# Fitting a nanobody to the bacterial DNA-binding protein HU

This site on HU mixes greasy side chains with charged and polar ones, across helices, strands and loops. The chemical problem is to cover nonpolar surface without stranding a charge or polar group away from water.

Target: MSETYNKKLLSESIAGKLDISKKQANEFIETFLDEVKEILENKGTVDLAGFGKFEVRHRAERDGFNPQTKEKIRIAASHSVGFKPAKALKDAVK

Starting nanobody: QVQLQESGGGLVQAGGSLRLSCAASGSISDNDFVGWYRQAPGKQREFVAISFEFVDDYAGSVKGRFTISRDNAKNTVYLQMNSLEPEDTAVYYCNVLKSSDLYWGQGTQVTVSA

A model of the two together, with the target as the first chain:
Amino acid sequence: MSETYNKKLLSESIAGKLDISKKQANEFIETFLDEVKEILENKGTVDLAGFGKFEVRHRAERDGFNPQTKEKIRIAASHSVGFKPAKALKDAVK
Amino acid sequence: QVQLQESGGGLVQAGGSLRLSCAASGSISDNDFVGWYRQAPGKQREFVAISFEFVDDYAGSVKGRFTISRDNAKNTVYLQMNSLEPEDTAVYYCNVLKSSDLYWGQGTQVTVSA
């Protein structure tokens, strides 16, 4: 059966491996995620060698068509978050 | 197998600074957890600082005074200790968690006199 790890369970695992408190491990995880979020908010890239890359993908503003009104419309630019696993990570799960 | 050797300890007056170094016999990368711990006489070893990737964190008692850093090209971890107080007197150990194996150094003595 597969297991789903949440932040609590991950914190417990990390705390045990590093001999730190669960509170310290959770604080570290939260800080790491906040840093990733801030970098992505600024459209930066987080490249974790051997693990993967977090990036923001940009979809440019473009023309579209509203089939109900039969009018041209302008579709706004948008952003999304992507994760590209490194080869080592992809190989690890084969 | 990674061997770790701390250096840079010594005697310093309160308010002073020291920089500890931890040389590793093998490679250290950003995806290895590196850390500093300390043990005062008659006490259990306690967490001081940890670094992983671009994130560093500290025990509350040293936050703002101590800075962990590393130079992966030299396989060396550092601890800059500023505004030292007698309560910082301890043997300081570095460690590295690499592929689920935790490696410890031998320790370096830091003594802070009033």
């Amino acid at each position: 059966m597969s297991e789903t790890y949440n932040k609590k369970l991950l914190s417990e695992s990390i705390a045990g491996k590093l001999d730190i408190s669960k509170k310290q491990a959770n604080e570290f995880i939260e800080t790491f995620l906040d840093e990733v979020k801030e970098i992505l908010e600024n459209k930066g890239t987080v490249d974790l060698a051997g693990f993967g890359k977090f990036e923001v993908r940009h979809r440019a503003e473009r023309d579209g068509f509203n089939p109900q009104t039969k009018e041209k419309i302008r579709i706004a630019a948008s952003h999304s978050v992507g994760f590209k696993p490194a080869k080592a990570l992809k190989d690890a799960v084969k | 197998q990674v061997q770790l050797q701390e250096s840079g300890g010594g005697l310093v007056q309160a308010g002073g600074s020291l920089r500890l170094s931890c040389a590793a016999s093998g490679s250290i990368s950003d995806n290895d957890f590196v850390g500093w711990y300390r043990q005062a006489p008659g006490k259990q070893r306690e967490f001081v600082a940890i670094s992983f990737e671009f994130v560093d964190d500290y025990a509350g008692s040293v936050k703002g005074r101590f800075t962990i850093s590393r130079d992966n090209a030299k396989n060396t971890v550092y601890l800059q200790m500023n505004s030292l107080e007698p309560e910082d007197t301890a043997v300081y150990y570095c460690n590295v968690l690499k592929s689920s194996d935790l490696y410890w150094g031998q320790g370096t003595q830091v003594t802070v006199s009033a």

All structures here, and all gains, losses and ties, are computed rather than measured. Numbering is sequential along each chain, not an antibody scheme. Each design changes binder residues in the incumbent, the best design so far. The starting nanobody cannot be placed reliably on HU, so its contacts are unknown.

## Design 1: F52W

Say we enlarge Phe52 in CDR2 with F52W. Gain, loss, or no real change in binding?

Result: A predicted loss. The placement stays uncertain, so contacts cannot explain it.

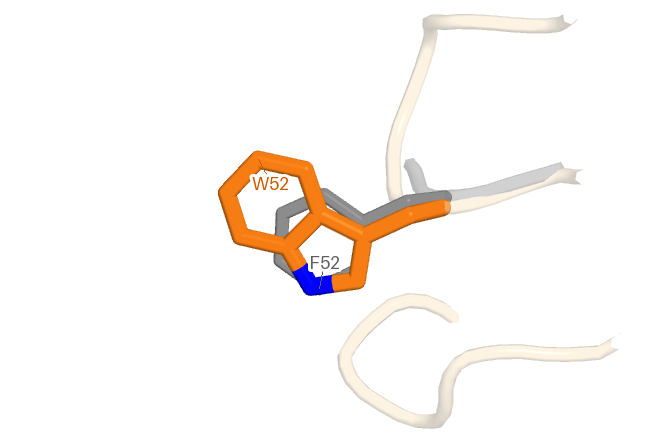
F52W, with the old binder laid onto the new pose and no target residue near enough to draw; close-ups show old side chains gray, new ones orange and target residues blue. The close-ups each come from a single predicted structure, whose polar contacts are dashed; the discussion ignores those that don't recur across predictions.

## Design 2: N31F + V55Y

Statement: N31F + V55Y, adding rings to CDR1 and CDR2, would impair recognition. True?

Result: True, as predicted. No dependable pose emerges, and neither change can be singled out.

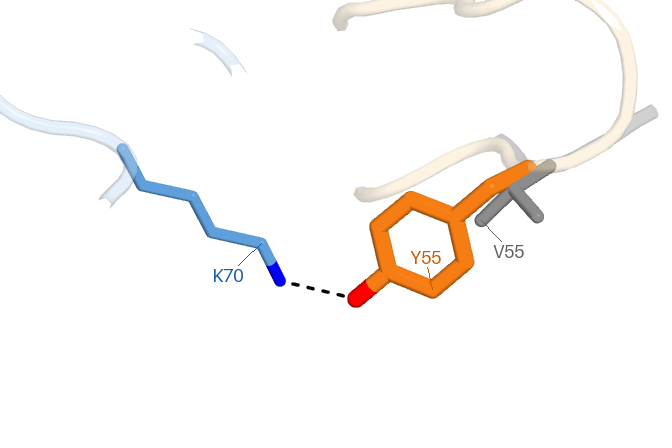
V55Y with target Lys70, the old binder laid onto the new pose.

## Design 3: E53Q + L97H

E53Q + L97H removes a CDR2 charge and makes a CDR3 residue more polar. Does it weaken or strengthen the grip?

Result: It weakens the predicted grip. The interface remains unresolved.

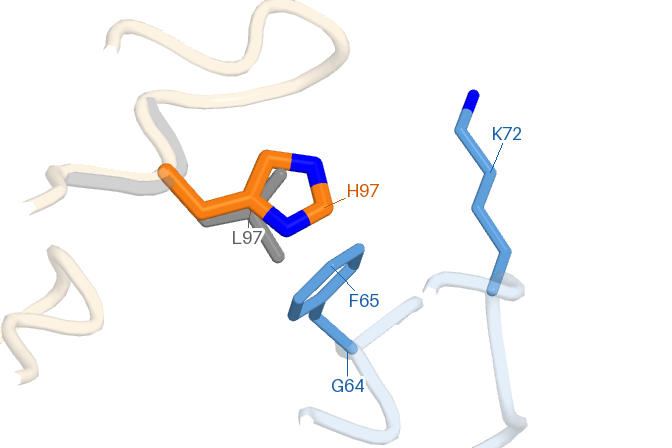
L97H with target Gly64, Phe65 and Lys72, the old binder laid onto the new pose.

## Design 4: F33I + F52L

Would F33I + F52L, making rings in CDR1 and CDR2 aliphatic, hurt how the binder sticks?

Result: Yes, it is predicted to hurt, again without trustworthy contacts to say why.

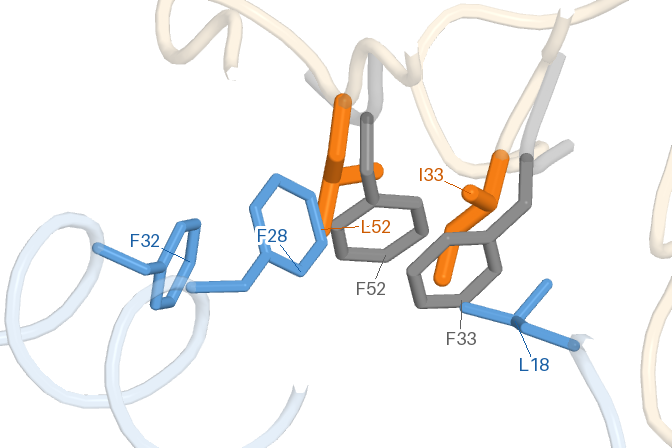
F33I + F52L with target Leu18, Phe28 and Phe32.

## Design 5: F52N

F52N puts a small amide in place of the CDR2 ring. Is it likely to gain or lose affinity?

Result: It is expected to lose affinity. The pose is still unsettled, and the start remains the incumbent.

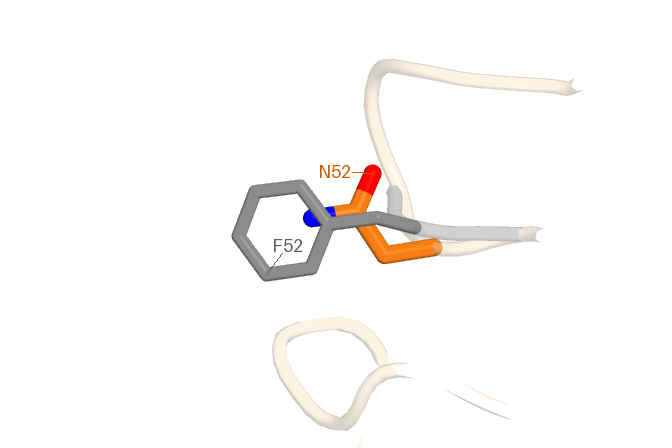
F52N, the old binder laid onto the new pose, with no target residue near enough to draw.

## Design 6: D57Y + S100N

D57Y + S100N swaps a CDR2 acid for a ring and adds a CDR3 amide. Good idea or bad for binding?

Result: Good; predicted affinity rises greatly, giving a new incumbent with a credible pose. Tyr57 lies against HU's Gln24, Glu27 and Phe28 and hydrogen-bonds to Glu27, while Asn100 hydrogen-bonds to HU's Lys17. Tyrosine plausibly suits this mixed patch, though the two changes share the credit.

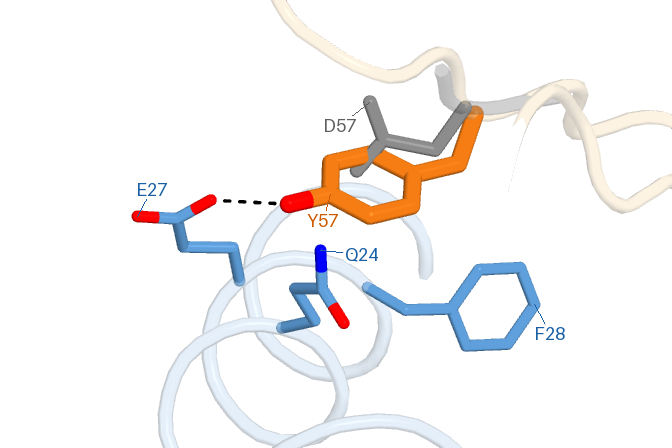
D57Y with target Gln24, Glu27 and Phe28.

## Design 7: E53A + Y57D

Binder Glu53 touches HU's Phe32 and Leu48; Tyr57 holds the Glu27 patch. Say we introduce E53A + Y57D: gain, loss, or no real change?

Result: A predicted loss. Ala53 only grazes Leu48, and Asp57 sits near Glu27, where like charges probably repel. Binder Phe54 newly reaches HU's Ile39, without rescuing the design.

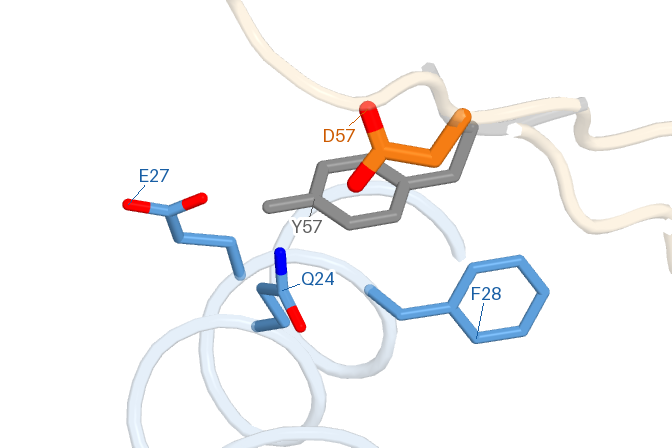
Y57D with target Gln24, Glu27 and Phe28.

## Design 8: E53A + D101T

Glu53 meets HU's Phe32 and Leu48, while Asp101 in CDR3 has no lasting contact. Statement: E53A + D101T would impair recognition. True?

Result: Not true; predicted recognition stays steady. Ala53 just brushes both residues, and Thr101 finds no partner. Glu53 seems dispensable, which points to Y57D as the trouble in design 7.

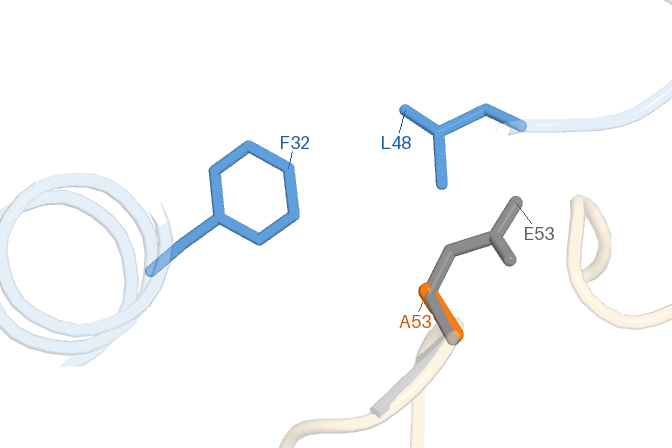
E53A with target Phe32 and Leu48.

## Design 9: Y57R + L97A

Tyr57 bonds to HU's Glu27, and binder Leu97 rests against HU's Lys17 and Leu18. Does Y57R + L97A weaken or strengthen the grip?

Result: It greatly weakens the predicted grip, and the pose becomes unreliable. Arginine could in principle pair with Glu27, but giving up two nonpolar contacts together may cost too much.

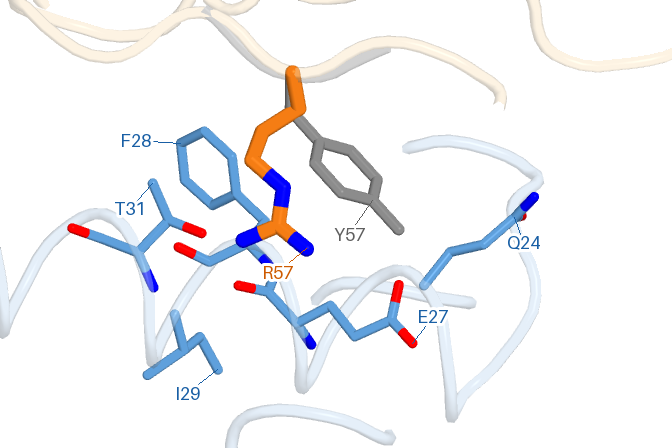
Y57R, laid onto the earlier pose, with target Gln24, Glu27, Phe28, Ile29 and Thr31.

## Design 10: V55T

Binder Val55 touches HU's Phe28, Thr31, Phe32 and Glu35. Would V55T hurt?

Result: No real effect is predicted. Thr55 keeps all but Glu35, probably because it shares valine's branched shape. The incumbent stays.

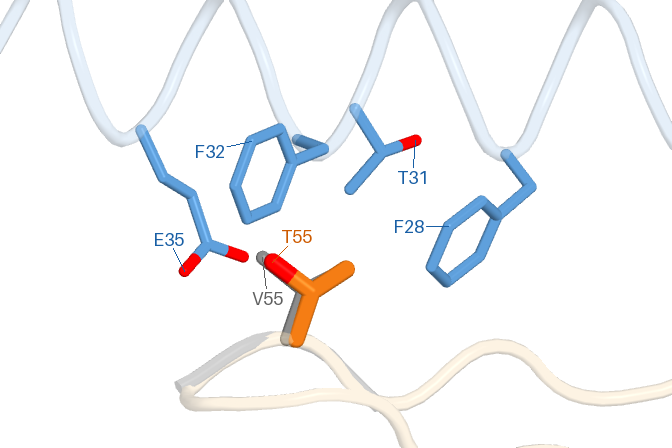
V55T with target Phe28, Thr31, Phe32 and Glu35.

## Design 11: F33M

Binder Phe33 covers HU's Leu18 and Phe28. Is F33M likely to gain or lose affinity?

Result: It is expected to lose affinity. Met33 keeps both partners; binder Phe54 gains HU's Ile39, while Leu97 loses Lys17. A rigid ring may fit better than a flexible chain.

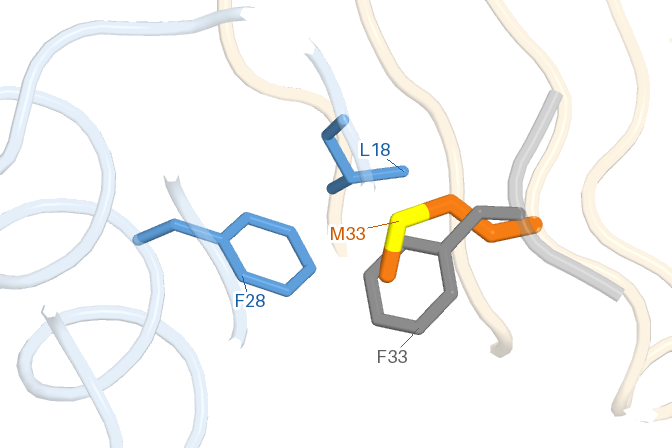
F33M with target Leu18 and Phe28.

## Design 12: N31T + L97I

Binder Asn31 hydrogen-bonds to the backbone of HU's Ala49, and Leu97 meets Lys17 and Leu18. N31T + L97I: good idea or bad?

Result: Bad; predicted binding drops. Thr31 touches Ala49 without the bond, and Ile97 keeps only Leu18. Binder Asn100 loses its Lys17 bond and Leu102 leaves Leu18, suggesting a displaced CDR3, though either change could contribute.

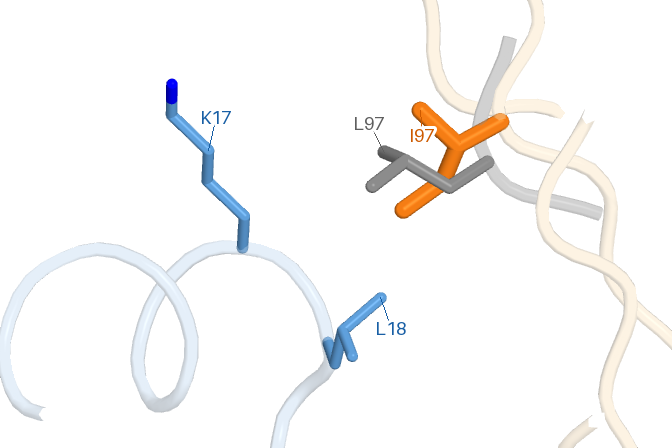
L97I with target Lys17 and Leu18.

## Design 13: F54Y

Phe54 in CDR2 sits against HU's Phe32, Glu35 and Val46. Say we make F54Y: gain, loss, or no real change?

Result: A predicted loss. Tyr54 holds no steady contact. This largely nonpolar patch probably lacks room or a partner for the hydroxyl.

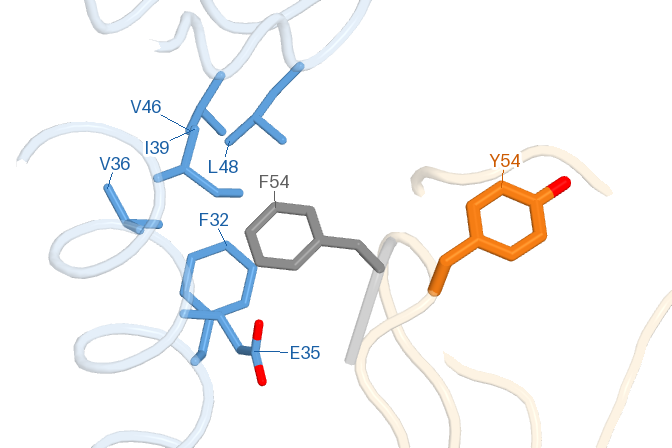
F54Y with target Phe32, Glu35, Val36, Ile39, Val46 and Leu48.

## Design 14: Y57E

Tyr57 spans HU's Gln24, Glu27 and Phe28. Statement: Y57E would impair recognition. True?

Result: True, by prediction. Glu57 keeps Phe28 and hydrogen-bonds to HU's Thr31, but leaves Gln24 and Glu27; binder Leu102 also loses Leu18. This single change supports the inference that a neutral ring suits Glu27's neighborhood better than an acid.

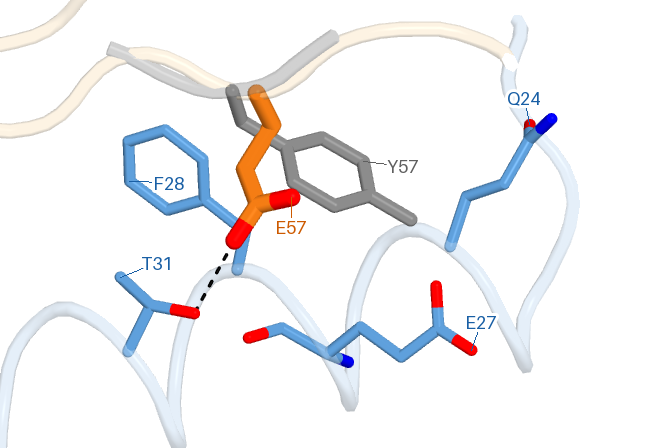
Y57E with target Gln24, Glu27, Phe28 and Thr31.

## Design 15: E53Y

Glu53 lies against HU's Phe32 and Leu48. Does E53Y weaken or strengthen the grip?

Result: It strengthens the predicted grip and becomes the incumbent. Tyr53 keeps both contacts and hydrogen-bonds to the Ala49 backbone, as Asn31 loses its bond there. Phe54 gains Ile39. A ring probably covers these greasy residues better than glutamate or alanine does.

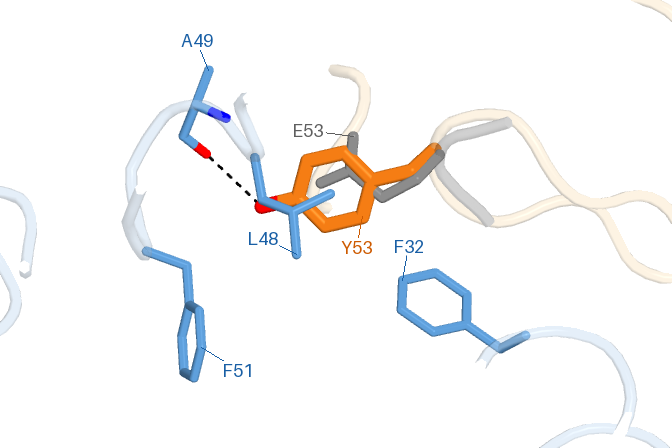
E53Y with target Phe32, Leu48, Ala49 and Phe51.

## Design 16: I50L + F52L

In CDR2, Ile50 touches HU's Ile20, and Phe52 touches Phe28 and Phe32. Would I50L + F52L hurt?

Result: No, it is predicted to help, and both changes carry forward. Leu50 meets Leu18 and Phe28 instead, Leu52 keeps both partners, and Phe54 leaves Phe32. The leucines may fit better together, but neither is isolated. F52L also appears in design 4, with a different companion and no settled pose.

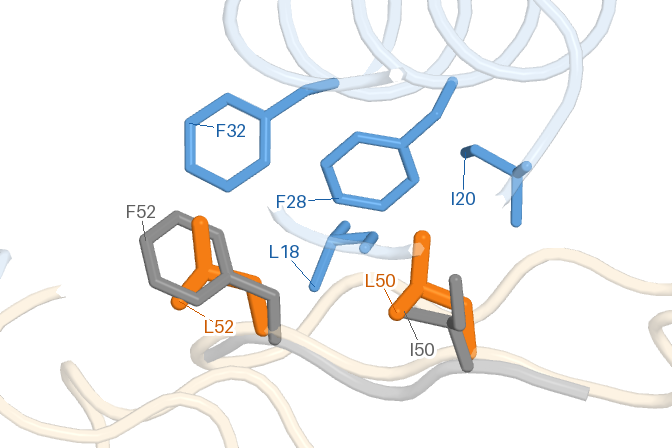
I50L + F52L with target Leu18, Ile20, Phe28 and Phe32.

## Design 17: N31L

Asn31 now only skims HU's Ala49. Is N31L likely to gain or lose affinity?

Result: Neither; predicted affinity holds, and the incumbent stays. Leu31 touches HU's Gly50, which has no side chain to bury.

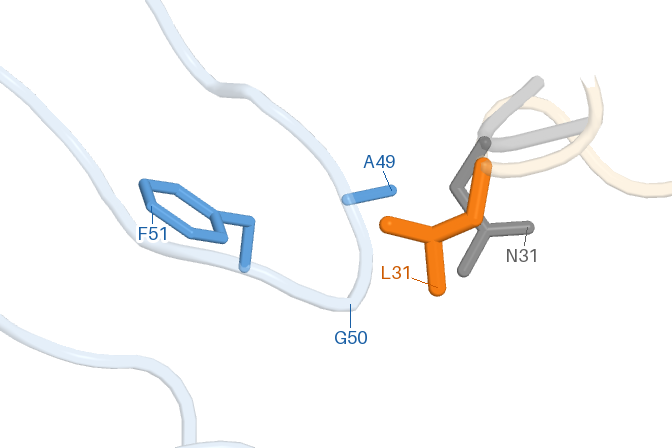
N31L with target Ala49, Gly50 and Phe51.

## Design 18: N31L + D56T

Asn31 grazes HU's Ala49, and Asp56 in CDR2 grazes Thr31. N31L + D56T: good idea or bad?

Result: Neither; predicted binding holds steady. Leu31 again meets Gly50, Thr56 remains marginal, and Phe54 loses Leu48. Both changed positions appear peripheral.

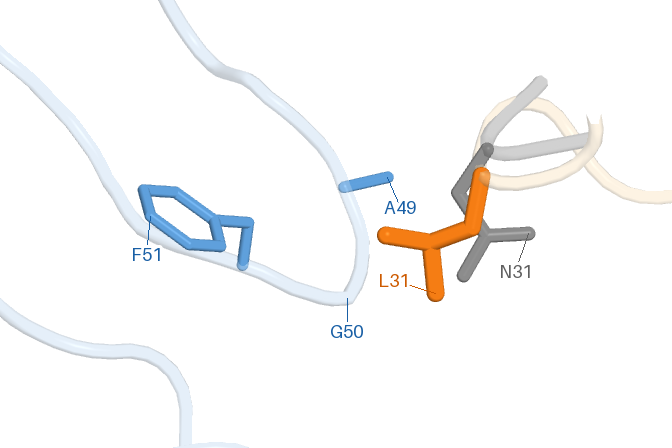
N31L, here paired with D56T, with target Ala49, Gly50 and Phe51.

## What this target wants

Design 16 is best overall, carrying I50L + F52L + E53Y + D57Y + S100N. It is predicted to bind far better than the start, with a confidently modelled interface.

Final nanobody: QVQLQESGGGLVQAGGSLRLSCAASGSISDNDFVGWYRQAPGKQREFVALSLYFVDYYAGSVKGRFTISRDNAKNTVYLQMNSLEPEDTAVYYCNVLKSNDLYWGQGTQVTVSA

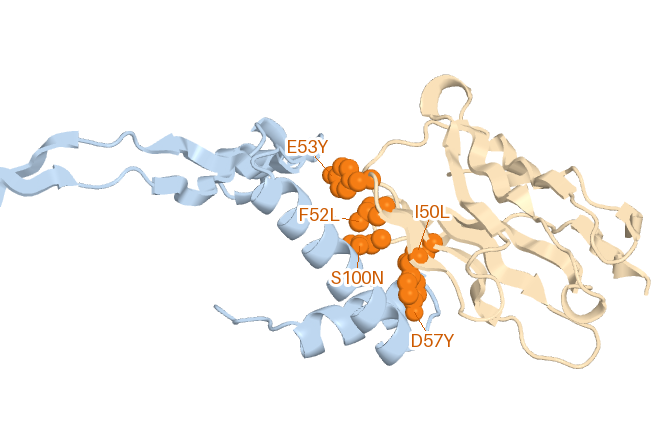
The final complex, with HU pale blue, the binder pale orange and side chains that differ from the start as orange spheres.

The predictions favor a nonpolar core over HU's Leu18, Phe28 and Phe32, built from binder Phe33, Leu50, Leu52 and a small branched residue at 55. Binder Phe54 extends it to Ile39, Val46 and Leu48. Tyrosine is favored at 53 and 57, where ring contact combines with a hydrogen bond to the target's Ala49 backbone or Glu27.

In CDR3, Leu97 and Leu102 cover HU's Leu18, and Asn100 bonds to Lys17. The framework also participates, though it is never varied: Tyr37 bonds to HU's Leu18 backbone, Arg45 forms a salt bridge with Asp19, and Phe47 meets Ile20 and Gln24.

The predictions disfavor acids at 57, tyrosine at 54 and methionine at 33. Replacing Leu97 also looks risky, although it is only ever changed alongside another residue.